The target is 5-hydroxyisourate hydrolase: MTLSTHVLDTMHGAPATGVKIRLLHGNLPLFEGATDDDGRCPGLKELVLHNGVYRLEFQVAAYFRHRGVDLPDPPFLDVVSIDFGISGDGHYHVPLLVSPFAYSTYRGS

The starting design is a 73-residue minibinder: SSSSSEVDAILRGLIKLLKRFLRRRRAAKAKGKRDPEDDDEYEFLKRELRELAARTGNEELRREAEELLREAS

This is the structural model for those sequences.
């Protein structure tokens, strides 16, 4: 199975560039990287994943602070974590729409 | 209030994102290309925009969102 993500900044209306991402299986980090200029992480797609439980972590507060947004301390959203399961063949798309105030995700294909 | 201004900020961002997405989608369609990730994301962006447009008290912004959704249908 393969995995992709796409991070979109709903505050600025643009792809979220430079968001640090980790993928974990249990407590084991499998991938670390950052989103590109289109808000995608191509290195993530190169992984071959088995059935199991995974976590994507997105360093959202660091991203918005780098963009110059004044966030409270602690921020409302800091690291956004999505726990998900892979239980079938094919491709899994787990995107993130995010602002300092809210986020949304869904399972794409 | 802060929640009202937060809704409008996200709504403006979604409008920009959907416009960007419409341009890319039209270019891809002209080339006969279809990407399932893009199709699912397009439908999700429309849903998010529709939901926030129903919640805003900003008449001009709601009208802009509704016009964009009609164009995107």

The site spans strands and adjoining loops of the target. It offers nonpolar side chains such as Leu8, Leu97 and Phe101, alongside a polar patch that includes His6, His91, His93, Arg40 and Lys45. The binder meets it with helices 1 and 2. All structures and binding outcomes here are computed, not measured. Each step edits the parent sequence, meaning the best binder so far.

Step 1 is Glu6→Gln + Glu37→Asn. Glu6, in helix 1, rests on target Phe101. Glu37, in helix 2, hydrogen-bonds to target Ser4 and His91, forms salt bridges with Arg40 and Lys45, and touches His93. The modelled interaction gets weaker. Gln6 keeps its contact, but Asn37 retains only target His93, so the lost polar network is the likelier cause.

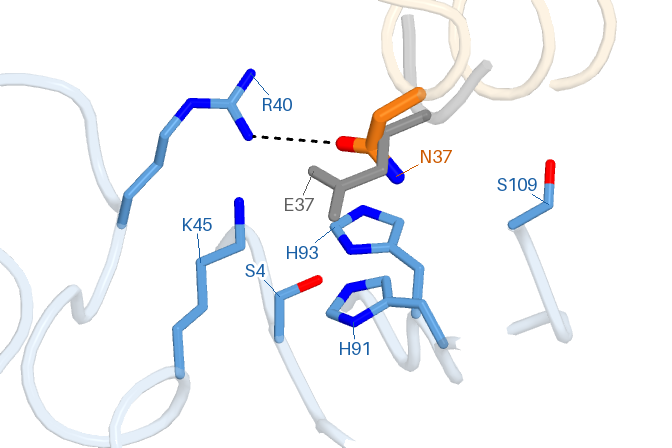
Glu37→Asn, with the old side chain gray, the new one orange, and target residues including Arg40, Lys45 and His93 blue. Each close-up shows one of several predicted models, with close polar atoms joined by dashes; a bond that most other predictions lack is treated as absent in the text.

Step 2, Leu17→His, changes a helix 1 residue that lies against target Leu8, Thr10, Gly13 and Ala14. The calculation strongly disfavors it. Histidine keeps those neighbors and adds hydrogen bonds to the target backbone at Asp9 and Ala14, which may not repay the cost of burying a polar ring.

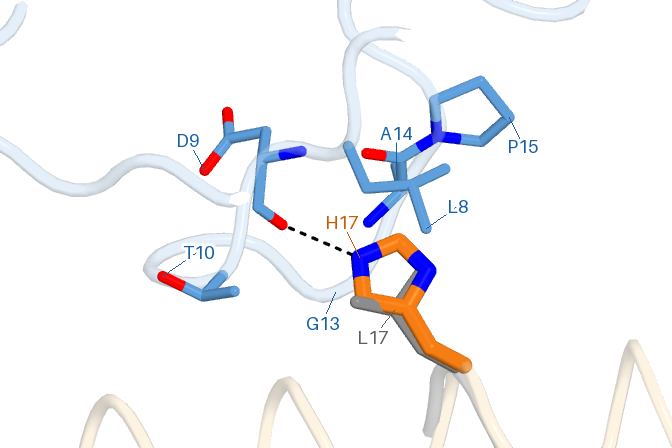
Leu17→His beside target Leu8, Asp9, Thr10 and Ala14.

Step 3 is Glu41→Tyr, in helix 2. The glutamate touches and hydrogen-bonds to target His6 and has a backbone hydrogen bond with Tyr106. Predicted binding falls sharply. Tyrosine reaches target His6, Leu8, His93, Pro95 and Leu97, but binder Glu37 loses its bond to target His91, and binder Asp40 leaves target Gly108. The bulky ring probably unsettles its neighbors.

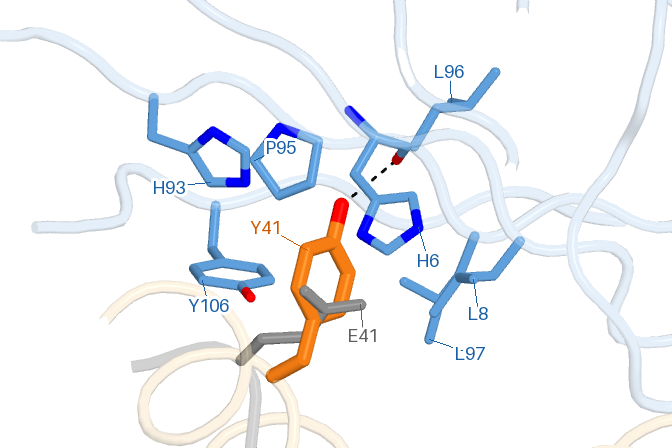
Glu41→Tyr among target His6, Leu8, His93 and Leu97.

Step 4, Leu17→Tyr, replaces the leucine seated on target Leu8, Thr10, Gly13 and Ala14. The modelled interaction becomes much weaker. The ring trades target Thr10 for Pro15, while binder Arg24 loses its salt bridge to target Asp38, suggesting that tyrosine is too large here.

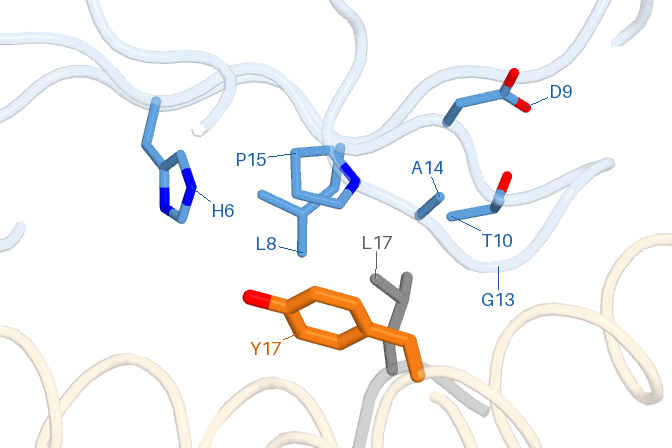
Leu17→Tyr with target Leu8, Thr10, Gly13 and Pro15.

Step 5 puts a flexible nonpolar chain on that same patch with Leu17→Met. This is predicted to diminish binding. Methionine holds target Leu8, Thr10 and Gly13 but misses Ala14, so leucine's branched shape seems to matter along with its hydrophobicity.

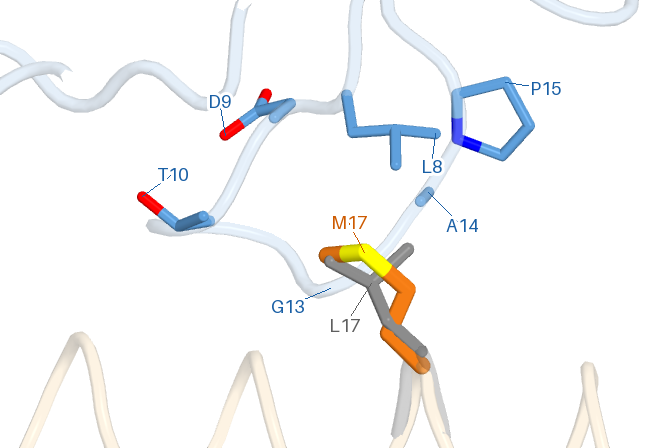
Leu17→Met near target Leu8, Thr10, Gly13 and Ala14.

Step 6 is Glu48→Gln + Gly57→Glu. Glu48, in helix 2, hydrogen-bonds to target Ser104, while binder Gly57 sits in a loop without lasting target contact. Predicted binding is essentially unchanged. Glutamine preserves the bond, which apparently needs no charge, and Glu57 finds no steady partner.

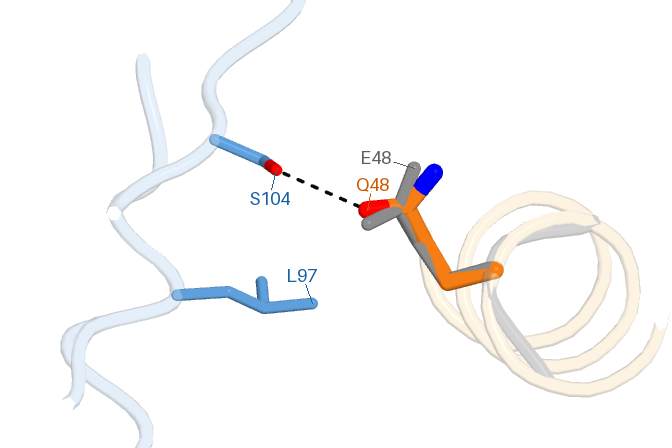
Glu48→Gln beside target Leu97 and Ser104.

Step 7 combines Gly13→Lys + Glu37→Trp. The binder's Gly13, in helix 1, grazes the target's Thr10 and Gly13, and binder Glu37 holds the network around target Arg40. The pair is heavily disfavored by the calculation, which cannot place the binder reliably. Either larger side chain could crowd the interface.

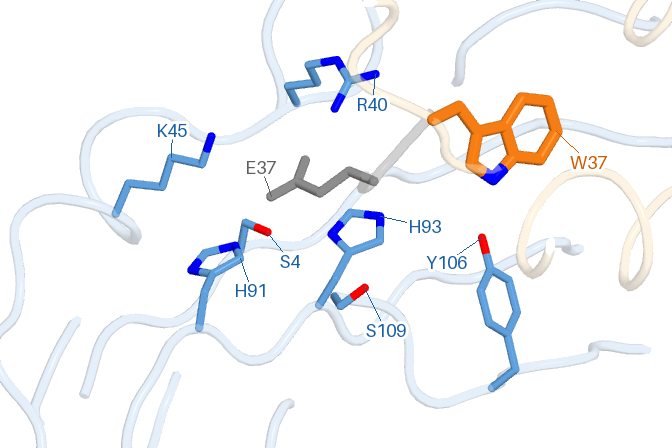
Glu37→Trp, laid onto the parent's pose, near target Arg40, His91 and His93.

Step 8 is Glu37→Thr + Glu41→Asn, replacing the acids that engage the target's Arg40 region and His6, respectively. The modelled interaction holds about level. Thr37 hydrogen-bonds to target Arg40, and Asn41 to target His6 and His93, while binder Leu14 and Phe21 gain packing. These gains may offset the lost salt bridges.

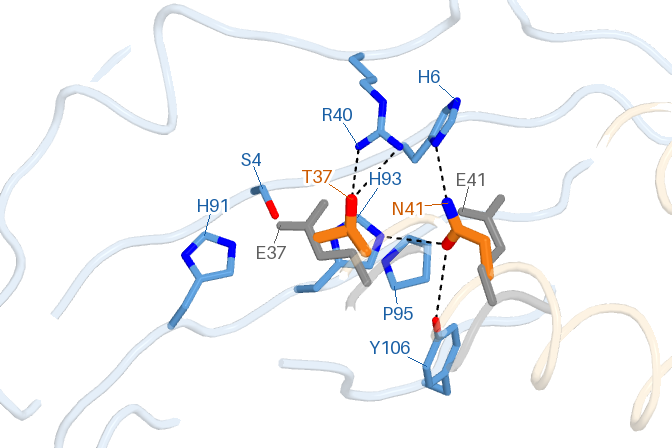
Glu37→Thr + Glu41→Asn with target His6, Arg40 and His93.

Step 9, Glu48→Lys, reverses the charge on the partner of target Ser104. The calculation shows no clear preference. Lysine also bonds to the serine, again suggesting that charge matters little here.

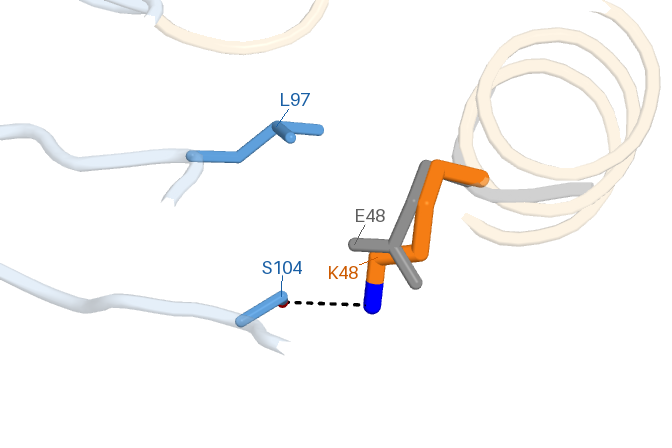
Glu48→Lys next to target Leu97 and Ser104.

Step 10, Leu17→Arg, returns to the leucine covering target Leu8, Thr10, Gly13 and Ala14. It is predicted to diminish binding greatly. No dependable pose emerges, plausibly because a long, charged side chain suits this snug patch poorly.

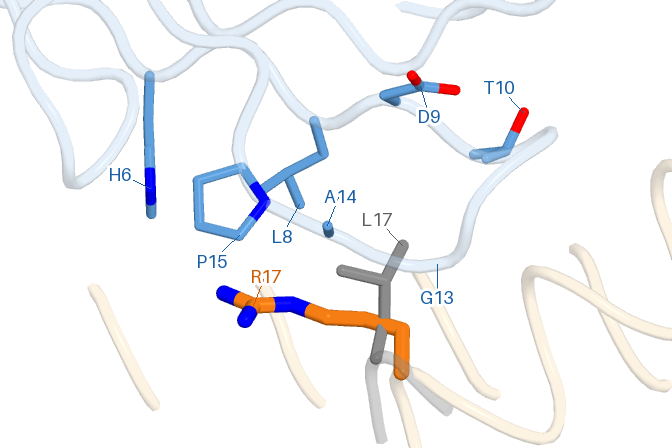
Leu17→Arg with target Leu8, Thr10, Gly13 and Ala14.

Step 11 is Glu37→Gly + Glu41→Tyr, at the residues that pair with target Arg40 and Lys45 and with target His6. The modelled interaction gets far weaker, and the binder's placement is uncertain. Tyr41 is costly alone in step 3, and glycine may add to that by removing side-chain bonds and loosening the helix.

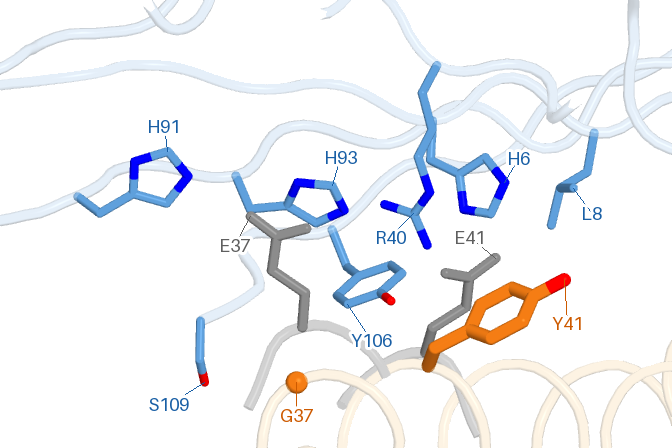
Glu37→Gly + Glu41→Tyr near target His6, Arg40 and His93.

Step 12 is Gly13→Gln + Phe44→Met. The glycine lightly brushes target Thr10 and Gly13, and Phe44, in helix 2, lies on target Leu97, Ser104 and Tyr106. Predicted binding drops steeply. With no trustworthy pose, crowding at binder position 13 and loss of the aromatic ring both remain possible causes.

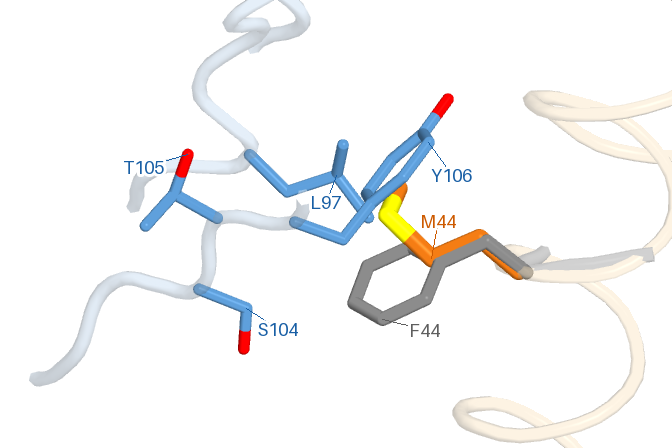
Phe44→Met, laid onto the parent's pose, with target Leu97, Ser104 and Tyr106.

Step 13, still made on the starting design, is Ala9→Met + Asp40→Gln. Ala9, in helix 1, scarcely reaches target Thr10 and Met11. Asp40, in helix 2, touches target Gly108 and hydrogen-bonds to Ser109. The pair is predicted to boost binding and enters the parent sequence. Met9 nestles against target Met11 and Phe101, and Gln40 keeps the aspartate's contacts, though binder Glu37 loses its bridge to target Lys45. Added nonpolar burial is a plausible reason, but neither edit is tested alone.

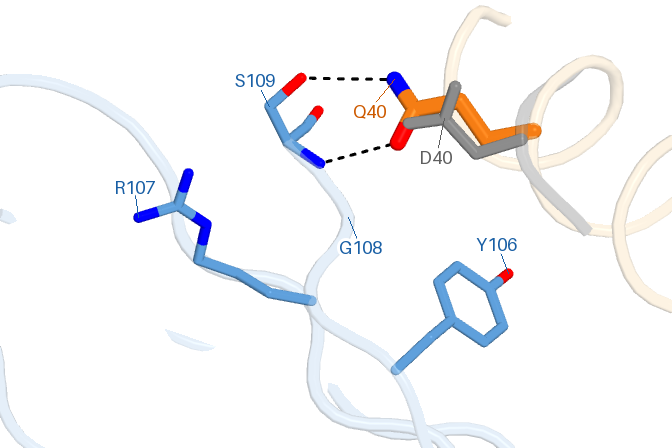
Asp40→Gln beside target Tyr106, Gly108 and Ser109.

Step 14 applies Leu17→Tyr + Glu48→Gln, at the residues facing the target's Leu8 patch and Ser104. The calculation disfavors the pair. Gln48 keeps its bond, whereas Tyr17 again exchanges target Thr10 for Pro15, and binder Leu45 loses target Leu97. Steps 4 and 6 point to the tyrosine as the cause.

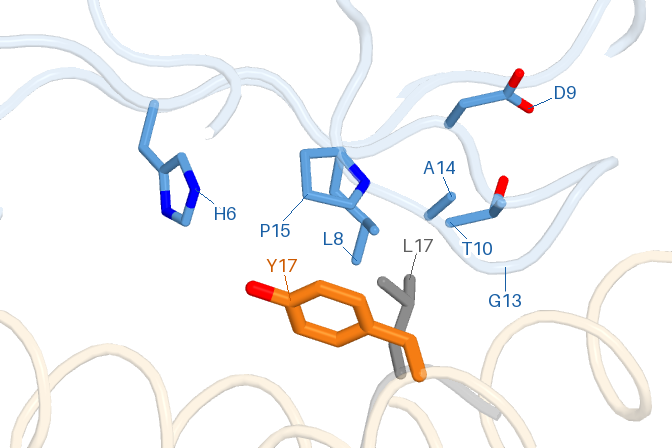
Leu17→Tyr among target Leu8, Gly13, Ala14 and Pro15.

Step 15 is Glu6→Ile + Leu45→Val. Glu6 contacts target Phe101, and Leu45, in helix 2, contacts target Leu97. Modelled binding stays about the same, and neither edit is kept. Ile6 still meets the ring, while the shorter valine nearly loses its partner. Gains elsewhere, including binder Phe21 against target Leu8, may compensate.

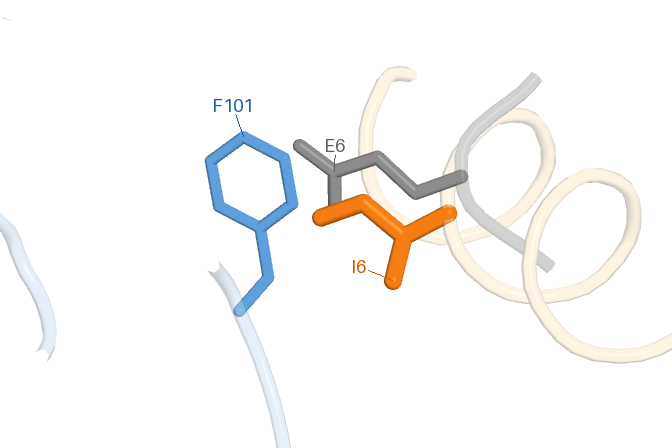
Glu6→Ile beside target Phe101.

Step 16, Glu41→Asp, shortens an acid that now touches target His6 and Leu8, hydrogen-bonds to His6 and has a backbone bond with Tyr106. The modelled interaction gets stronger, and the edit joins the parent sequence. Aspartate keeps those hydrogen bonds and adds others to target His93 and Tyr106. Binder Phe21 settles on target His6 and Leu8, and binder Glu37 regains target Lys45, although Gln40 gives up a bond to target Ser109. A short polar group seems to fit between the histidines, as Asn41 also suggests in step 8.

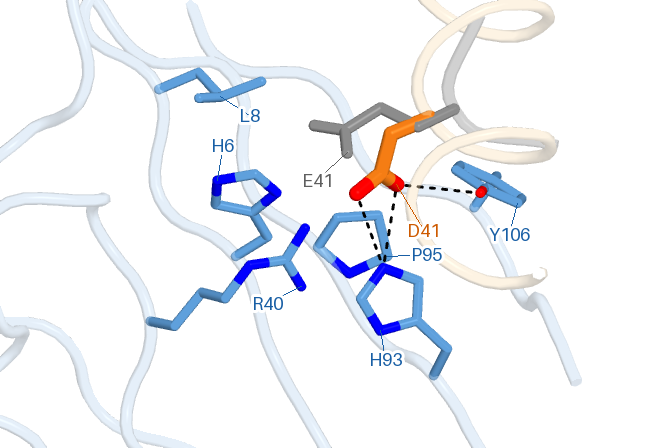
Glu41→Asp among target His6, His93 and Tyr106.

Step 17 is Lys16→Arg + Arg24→Met, both in helix 1. Lys16 leans on target Gly13, and Arg24 forms a salt bridge with target Asp38 while lying close to the like-charged target Arg40. Predicted binding hardly moves, so the parent sequence stands. Arg16 keeps its contact and Met24 makes no steady one. Losing an attraction and a repulsion together may roughly cancel.

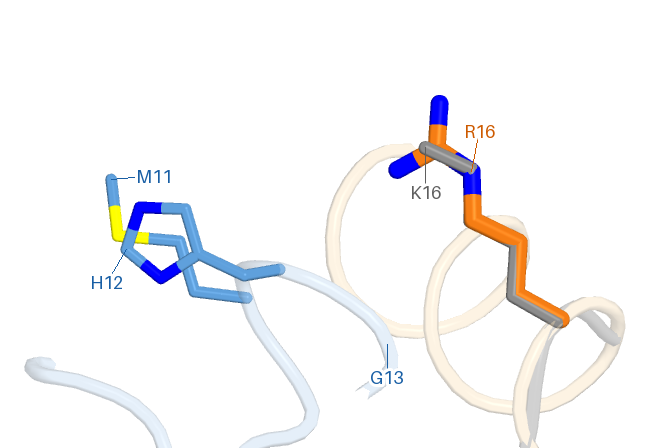
Lys16→Arg near target Met11, His12 and Gly13.

The best design carries Ala9→Met + Asp40→Gln + Glu41→Asp, has a confidently modelled interface, and is strongly favored over the start by the calculation: SSSSSEVDMILRGLIKLLKRFLRRRRAAKAKGKRDPEDDQDYEFLKRELRELAARTGNEELRREAEELLREAS

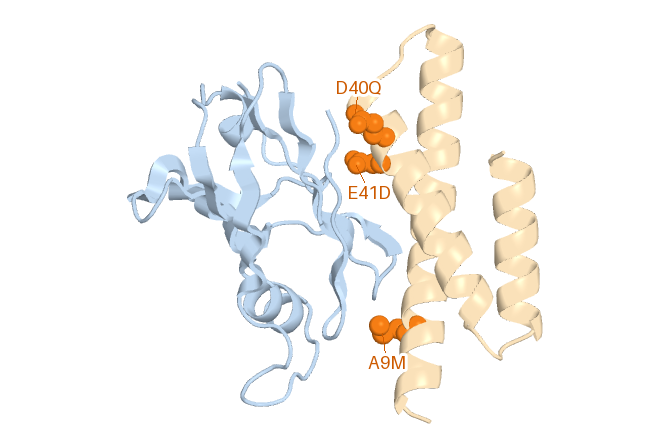
The final complex, with the target pale blue, the binder pale orange, and binder Met9, Gln40 and Asp41 as orange spheres.

For this target, the predictions favor leucine at binder position 17, against target Leu8 and the adjoining loop, and a short acid at 41, between target His6 and His93. They also favor methionine at 9, reaching target Met11 and Phe101, together with glutamine at 40. Binder Glu37 in its polar network, Phe44 over target Leu97 and the small Gly13 look worth keeping, though they are changed only in paired edits, and Thr37 is tolerated alongside Asn41. Binder positions 6, 16, 24, 45 and 48 appear more forgiving. The calculations argue against polar, aromatic or longer side chains at 17 and against tyrosine at 41, even when these make new contacts.